Designing a minibinder against a Desulfovibrionaceae anti-sigma factor antagonist

A lone arginine is the only basic residue at this site on the anti-sigma factor antagonist from Desulfovibrionaceae. It sits on a helix rich in small side chains, beside a patch of leucine, valine and phenylalanine. The binder is a helical protein of 77 residues. All structures and outcomes here come from computational prediction and may differ from real binding.

Target sequence: MEKLTLTHVGNALMLRYVGEITLEITGDLKRRLDAELDGNSVGTVVIDLSDVTFMDSSGIGFLVSVNTRMRSAGRSFYLYRLSKPVEKTLGLVQLLQFFQILADETALAAVCA

Starting binder: DSKFAKQIRNFLKYLDENMENMSIDELEDAILELLKMLEELYKIMEESGEEDEEYEELVKQIRKYLPKLLQKLDEAQ

Computed backbone of the complex, before any changes:
């Protein structure tokens, strides 16, 4: 079963990951995301975190770096649906208000059009 | 003061002195370093089972600095 899914939805690229985001996999996430962004006209990236069971400092750093890359390119970045563990972790490090977080499918559809 | 606590205090002092002049890359590195320090502090405090006022204070200080670095990162873009 593939833990990482990259899907184009409208003008957005949706990244969905299932499981733990730690140092071991952040390099692969970045590489696969970069490949999609280099090969396509993408104005928005959305990362679906609803099935992420754990995230450490490397995982959070990855999210910050993607946000920076998108903002520097004049593009948009969103998180979509935080699992409880992710929500708690981002809260503990004071990052919940830093990211633009989409809570439901209506919000997601609005940014993918 | 433990070695780790002194390392954190020195880094926070460095941030106070340099944050306004940091590049985007430097800000991201600083954010990652603070995140690693928080992760280690939480691990140490959980494993010890004892309350440590010094480490609890350092957690509060890092949590105060992170929004400042994030705001600076936003402004640099």
């Amino acid at each position: 079963m593939e833990k990482l899914t990259l899907t184009h939805v409208g003008n957005a690229l949706m990244l969905r990951y299932v499981g733990e985001i730690t140092l071991e996999i952040t390099g692969d996430l970045k590489r696969r995301l970069d490949a999609e962004l280099d090969g396509n006209s993408v104005g928005t990236v959305v990362i679906d975190l609803s099935d992420v069971t754990f995230m450490d400092s490397s995982g959070i750093g990855f999210l910050v770096s993607v946000n920076t890359r998108m903002r520097s390119a004049g593009r948009s970045f969103y998180l979509y649906r935080l699992s409880k563990p992710v929500e708690k972790t981002l809260g503990l490090v004071q990052l919940l208000q830093f990211f633009q977080i989409l809570a439901d499918e209506t919000a997601l559809a609005a940014v993918c059009a | 003061d433990s070695k780790f606590a002194k390392q954190i205090r020195n880094f926070l002092k460095y941030l106070d002195e340099n944050m306004e002049n940091m590049s985007i890359d430097e800000l991201e590195d600083a954010i990652l370093e603070l995140l690693k320090m928080l992760e280690e502090l939480y691990k140490i405090m959980e494993e010890s089972g004892e309350e440590d006022e010094e480490y609890e204070e350092l957690v509060k200080q890092i949590r105060k600095y992170l929004p400042k670095l994030l705001q600076k990162l936003d402004e640099a873009q």

In the starting model, binder helix 2 places E28 against target T68, L35 against I60 and V93, L38 against V93, and E39 beside S57 and D56. On binder helix 3, R63, L66, P67 and L70 meet target residues 92–95 and F98, while D74 pairs with the arginine, R71. Mutations are always in the binder, and they carry forward only when a variant improves on the running best.

1. Introducing L34->A and K36->A gives a predicted decline in binding. Both lie on helix 2, where position 34 has no stable target contact and position 36 only grazes target S57, before or after. Binder E39 gains a hydrogen bond to the S57 backbone, so the contacts do not explain the decline. Shortening L34 may weaken the binder's own packing.

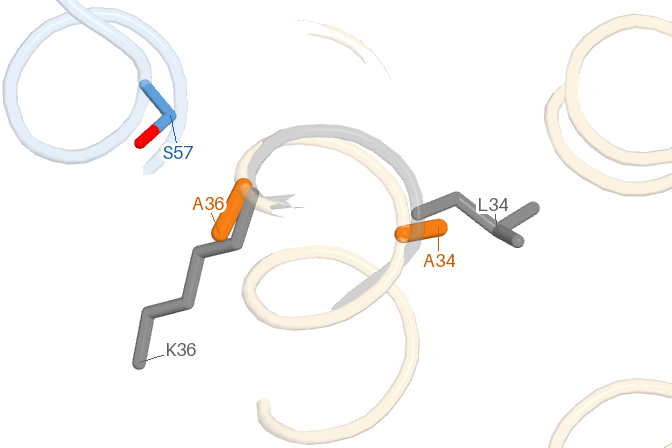
K36->A and L34->A near target S57, with old side chains in gray, new ones in orange and target residues in blue. In every panel, a dashed line is a polar contact in that particular model; only those that persist from model to model count as bonds in the text.

2. For I24->S with K36->S, predicted binding is much lower. On helix 2, I24 loses its slight contact with target T68 and S72, while position 36 still brushes S57. Binder L73 takes over from Q77 against T68. These changes are small for such a loss, which may instead reflect serine's poor support of helices.

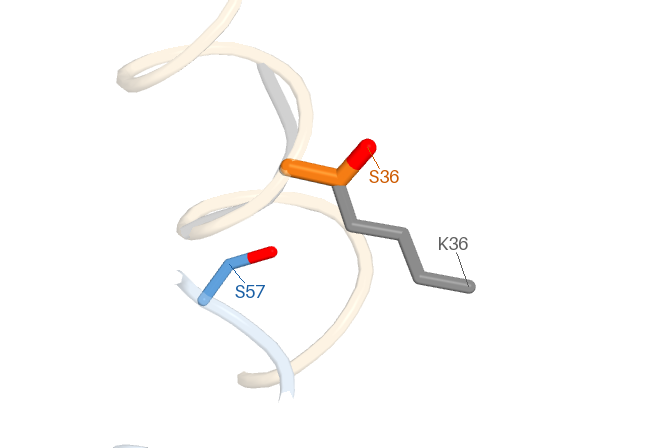
K36->S beside target S57.

3. L35->W with K36->Y makes modelled binding far weaker. L35 normally rests on target I60 and V93, but with these two aromatic residues the binder cannot be placed reliably. Tryptophan is plausibly too large for that space, although the tyrosine near S57 may contribute.

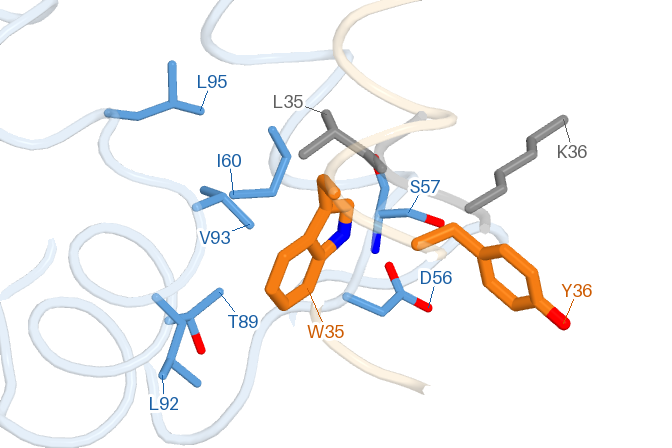
L35->W and K36->Y among target residues including S57, I60 and V93.

4. Introduced into the running best, L66->H and L73->M produce a large predicted loss in binding. On helix 3, L66 originally contacts target V93, and L73 skims V64 and T68. No dependable binding arrangement remains. A polar histidine ring against a hydrophobic surface is the likelier cause, but it is not tested alone.

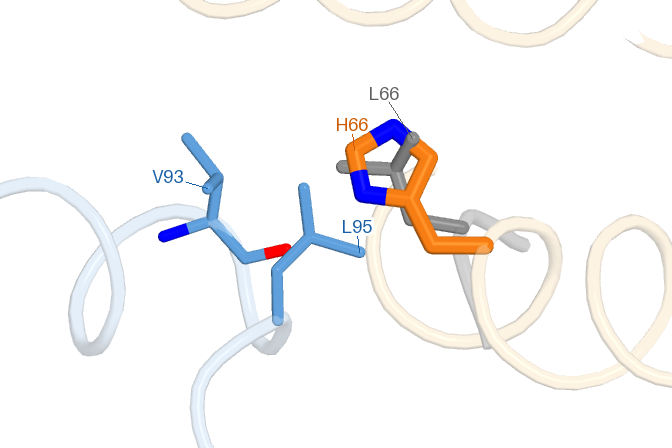
L66->H near target V93 and L95.

5. Following L66->I and L73->P, the complex shows impaired binding in the model. Isoleucine keeps position 66 hydrophobic but moves its contact from target V93 to L95. P73 has no lasting contact, binder L70 leaves L95, and Q77 leaves T68. Proline lacks the amide hydrogen that a helix needs, so it probably disturbs the end of helix 3.

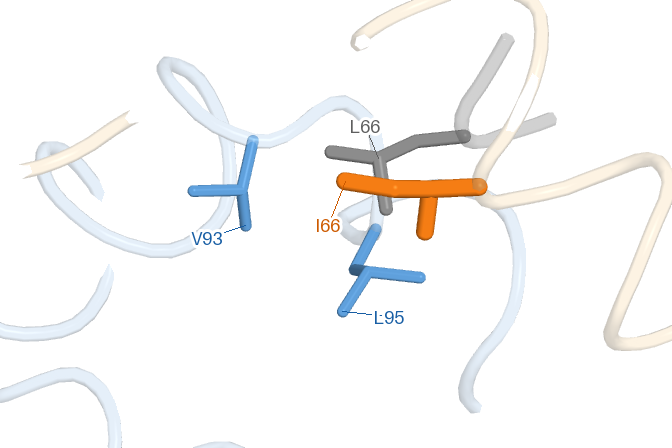
L66->I alongside target V93 and L95.

6. Introducing N10->E and I62->L gives no appreciable shift in predicted binding. Neither position, on helices 1 and 3 respectively, engages the target before or after. Binder L66 gains contact with target L95 while R63 loses its hydrogen bond to the L92 backbone, and these changes may offset each other.

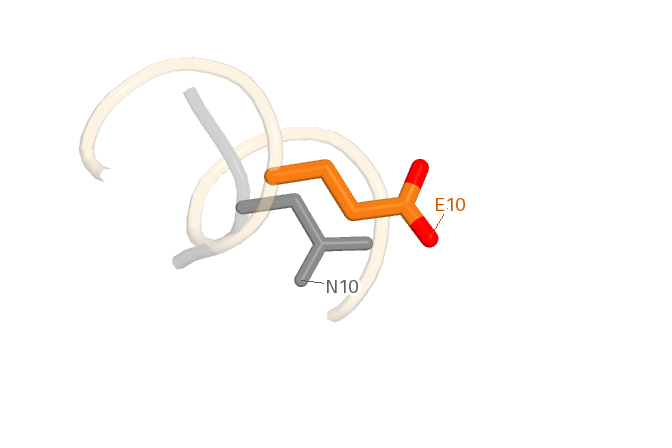
N10->E, with no target residue near enough to be shown.

7. For E39->D with L66->E, computed binding is far lower. E39 normally hydrogen-bonds to target S57 despite the nearby negative charge of D56, and L66 covers V93. The variant has no well-defined bound position. Aspartate may be too short to reach S57, and glutamate would be costly to bury against valine, an explanation consistent with the histidine in variant 4.

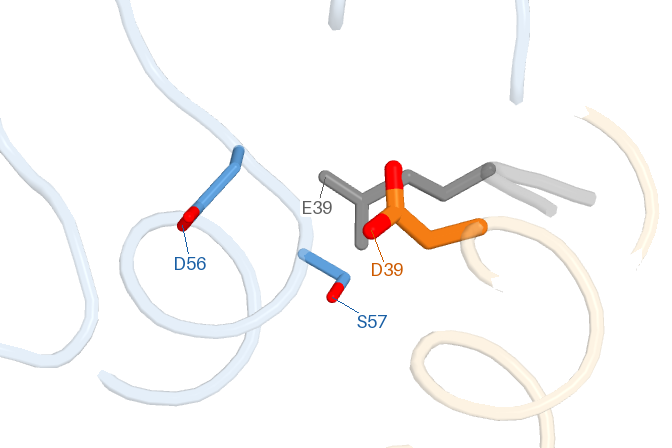
E39->D next to target D56 and S57.

8. E28->L with L58->M makes predicted binding stronger. On helix 2, E28 hydrogen-bonds to and lies against target T68, whereas leucine settles onto V64 and S65. Binder L73 also gains contact with T68. Position 58, on helix 3, stays off the interface, so the gain probably comes from covering this uncharged surface with a nonpolar side chain, though the mutations are not separated. Both enter the running best.

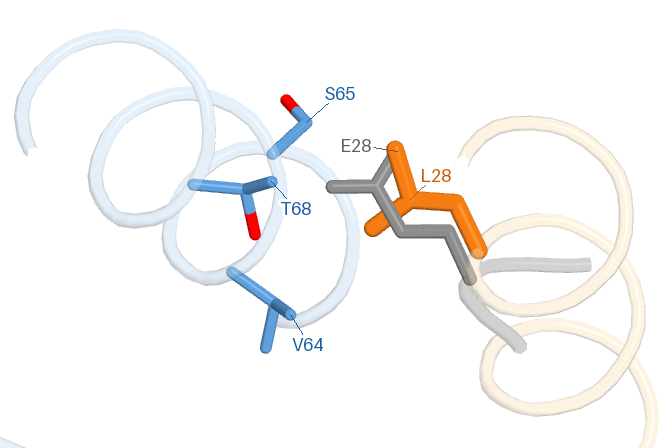
E28->L against target V64, S65 and T68.

9. Introduced into the running best, N21->S and L32->N produce essentially no net change in expected binding. Position 21 lies in a loop without target contact. On helix 2, L32 lightly touches target S57, S58 and G61, while asparagine retains only the touch on G61. Binder L28 also slips from V64. Position 32 appears to tolerate a polar residue, perhaps because its contacts are marginal.

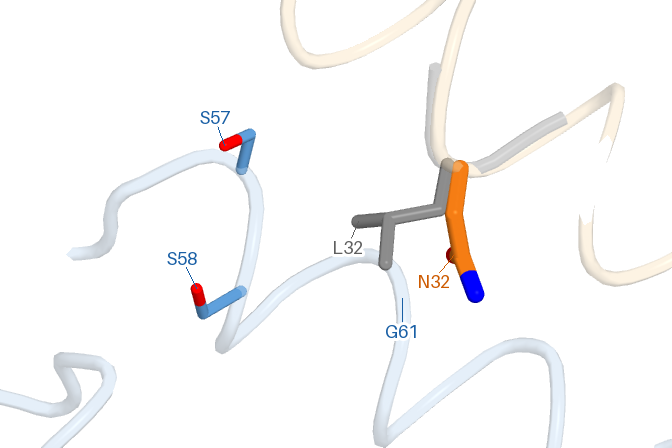
L32->N facing target S57, S58 and G61.

10. Following A30->K and I31->V, the complex shows impaired predicted binding. Neither helix 2 residue initially holds a target contact, and afterwards V31 merely grazes target V64. The contacts offer no explanation, but the smaller valine may loosen packing within the binder.

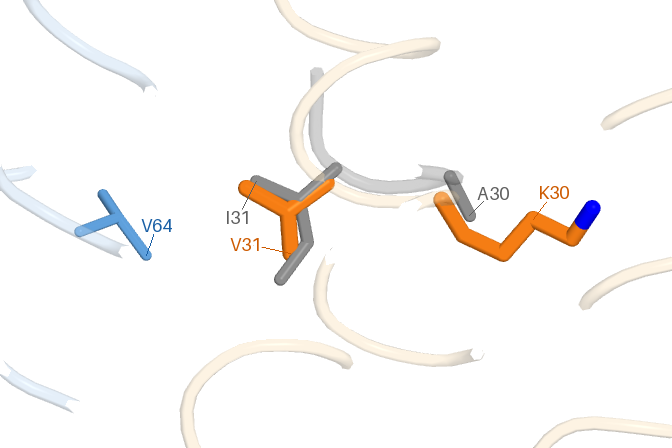
I31->V and A30->K near target V64.

11. Introducing K36->A and D74->E gives a steep decline in modelled binding. Position 36 still brushes target S57, and the longer glutamate on helix 3 preserves the salt bridge to R71. Binder Q77 gains contact with S72, while L28 loses V64. Variant 9 loses that same contact at little apparent cost, so it hardly accounts for this result.

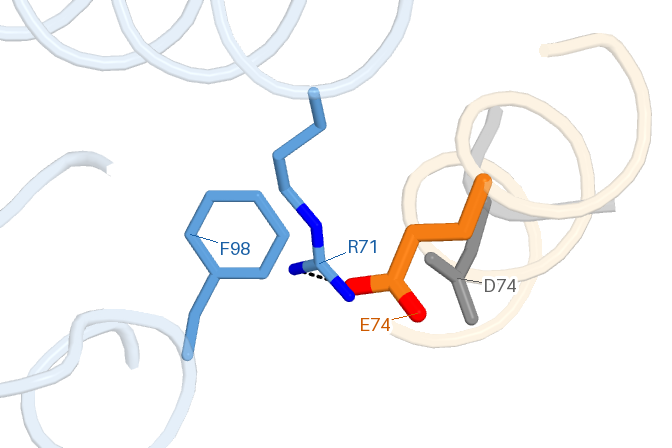
D74->E with target R71 and F98.

12. For A30->K with D74->E, predicted binding is roughly steady. K30 remains clear of the target, and E74 again pairs with target R71, suggesting that either acid can serve. Unless these mutations cancel, the comparison points to I31->V in variant 10 and K36->A in variant 11. Indeed, every variant that replaces K36 fares worse, although its slight contact does not reveal why.

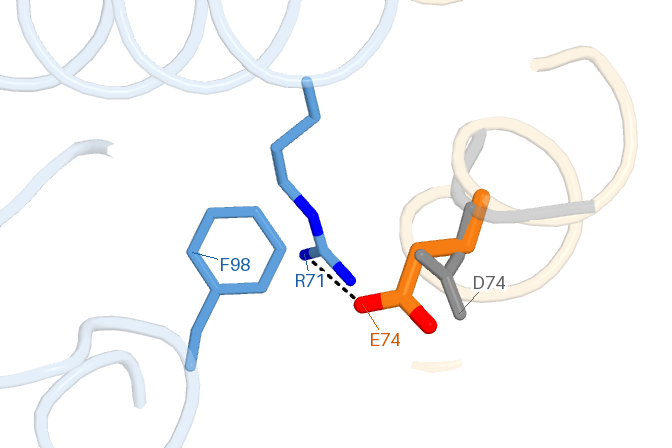
D74->E beside target R71 and F98.

13. L32->V with R63->Y makes computed binding much weaker. Valine keeps only a glancing contact with target G61. On helix 3, tyrosine preserves the arginine's hydrogen bond to the L92 backbone and its contact with Q94, and adds V93. Binder Q77 also reaches S72. The contacts leave the loss unexplained. Possible causes are the missing positive charge and valine's low helix propensity.

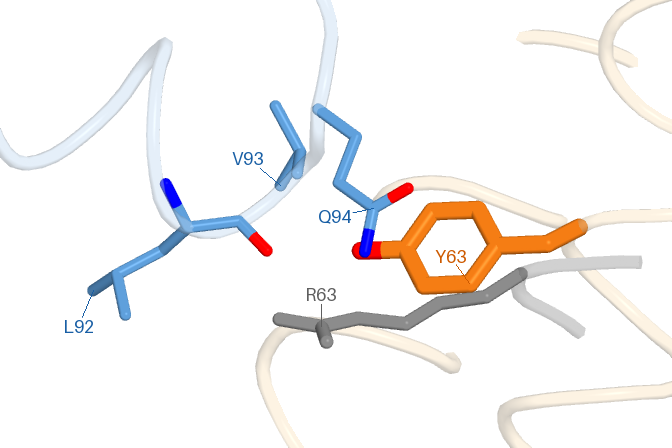
R63->Y near target L92, V93 and Q94.

14. Introduced into the running best, E53->P and P67->A produce a predicted gain in binding. Neither helix 3 position contacts the target consistently before or after, as P67 no longer has its initial contact with target Q94. The benefit is therefore probably structural: proline suits the start of a helix, and alanine suits the middle far better than proline does. Both mutations carry forward.

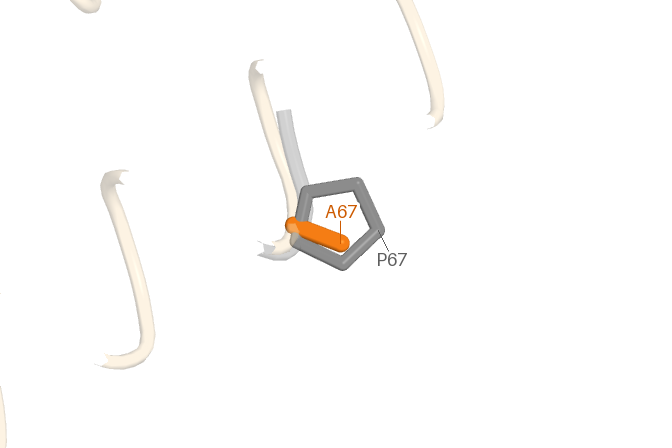
P67->A, with no target residue within drawing range.

15. Following L32->I and Y42->W, the complex shows severely impaired binding in the prediction. I32 sits more firmly on target G61 than leucine does. In the running best, Y42 on helix 2 lies against L92 and hydrogen-bonds to its backbone. Tryptophan loses that bond and spreads onto V93, while binder L38 loses V93 and L28 loses S65. The larger ring may displace helix 2, although branching at position 32 could also interfere, as in variant 13.

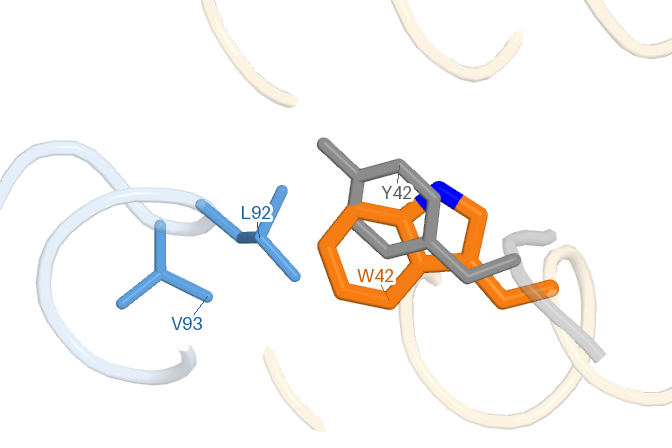
Y42->W against target L92 and V93.

16. Introducing Y42->F and L70->M gives a predicted improvement in binding. Phenylalanine stays on target L92 without the hydrogen bond, suggesting that this bond is dispensable and that its loss alone does not explain variant 15. On helix 3, the flexible methionine keeps leucine's contacts with L95 and F98 and also reaches V64. Binder L66 gains contact with L95. Fuller hydrophobic coverage is a plausible cause, though neither mutation is isolated. Both are retained.

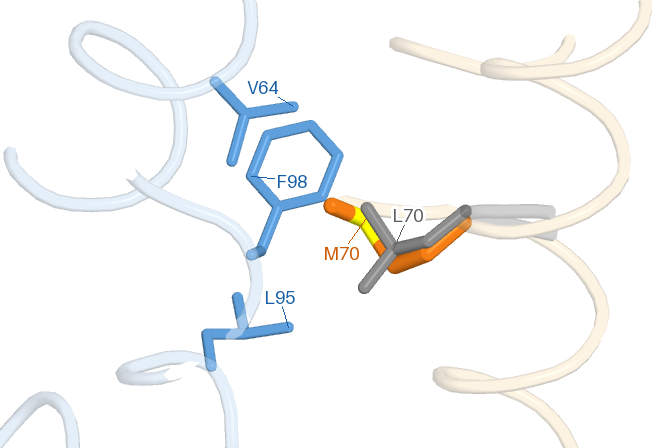
L70->M among target V64, L95 and F98.

Variant 16 is the best design overall, combining E28->L, Y42->F, E53->P, L58->M, P67->A and L70->M. It is predicted to bind far better than the starting binder, with a confidently modelled interface.

Final binder: DSKFAKQIRNFLKYLDENMENMSIDELLDAILELLKMLEELFKIMEESGEEDPEYEEMVKQIRKYLAKLMQKLDEAQ

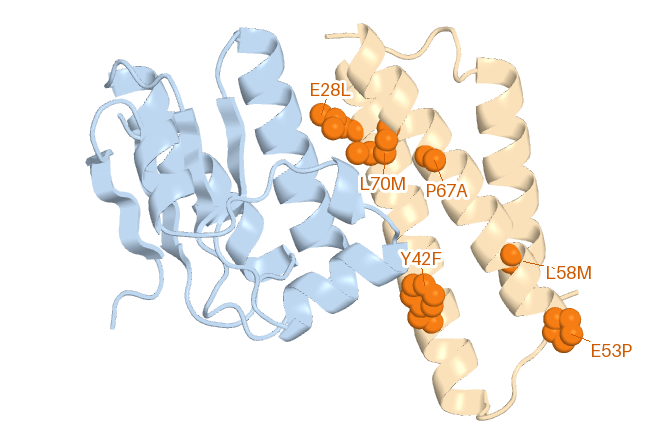
The final complex, with the target in pale blue, the binder in pale orange and side chains that differ from the start as orange spheres.

The predictions favor a hydrophobic face of moderately sized side chains on binder helices 2 and 3. Leucine at 28 covers target V64, S65 and T68, while L35 and L38 converge on V93. Phenylalanine at 42 meets L92, leucine at 66 meets L95, and methionine at 70 spans V64, L95 and F98. Around this face, the favored design keeps E39 for target S57, R63 for the L92 backbone and Q94, an acid at 74 for R71, and L73 and Q77 against T68. Binder K36 and I31 also appear worth preserving, despite having little or no target contact.

With the caveat that the mutations come in pairs, the models disfavor tryptophan at 35 or 42, polar or charged residues at 66, valine or isoleucine at 32, and proline in the middle or late turns of helix 3.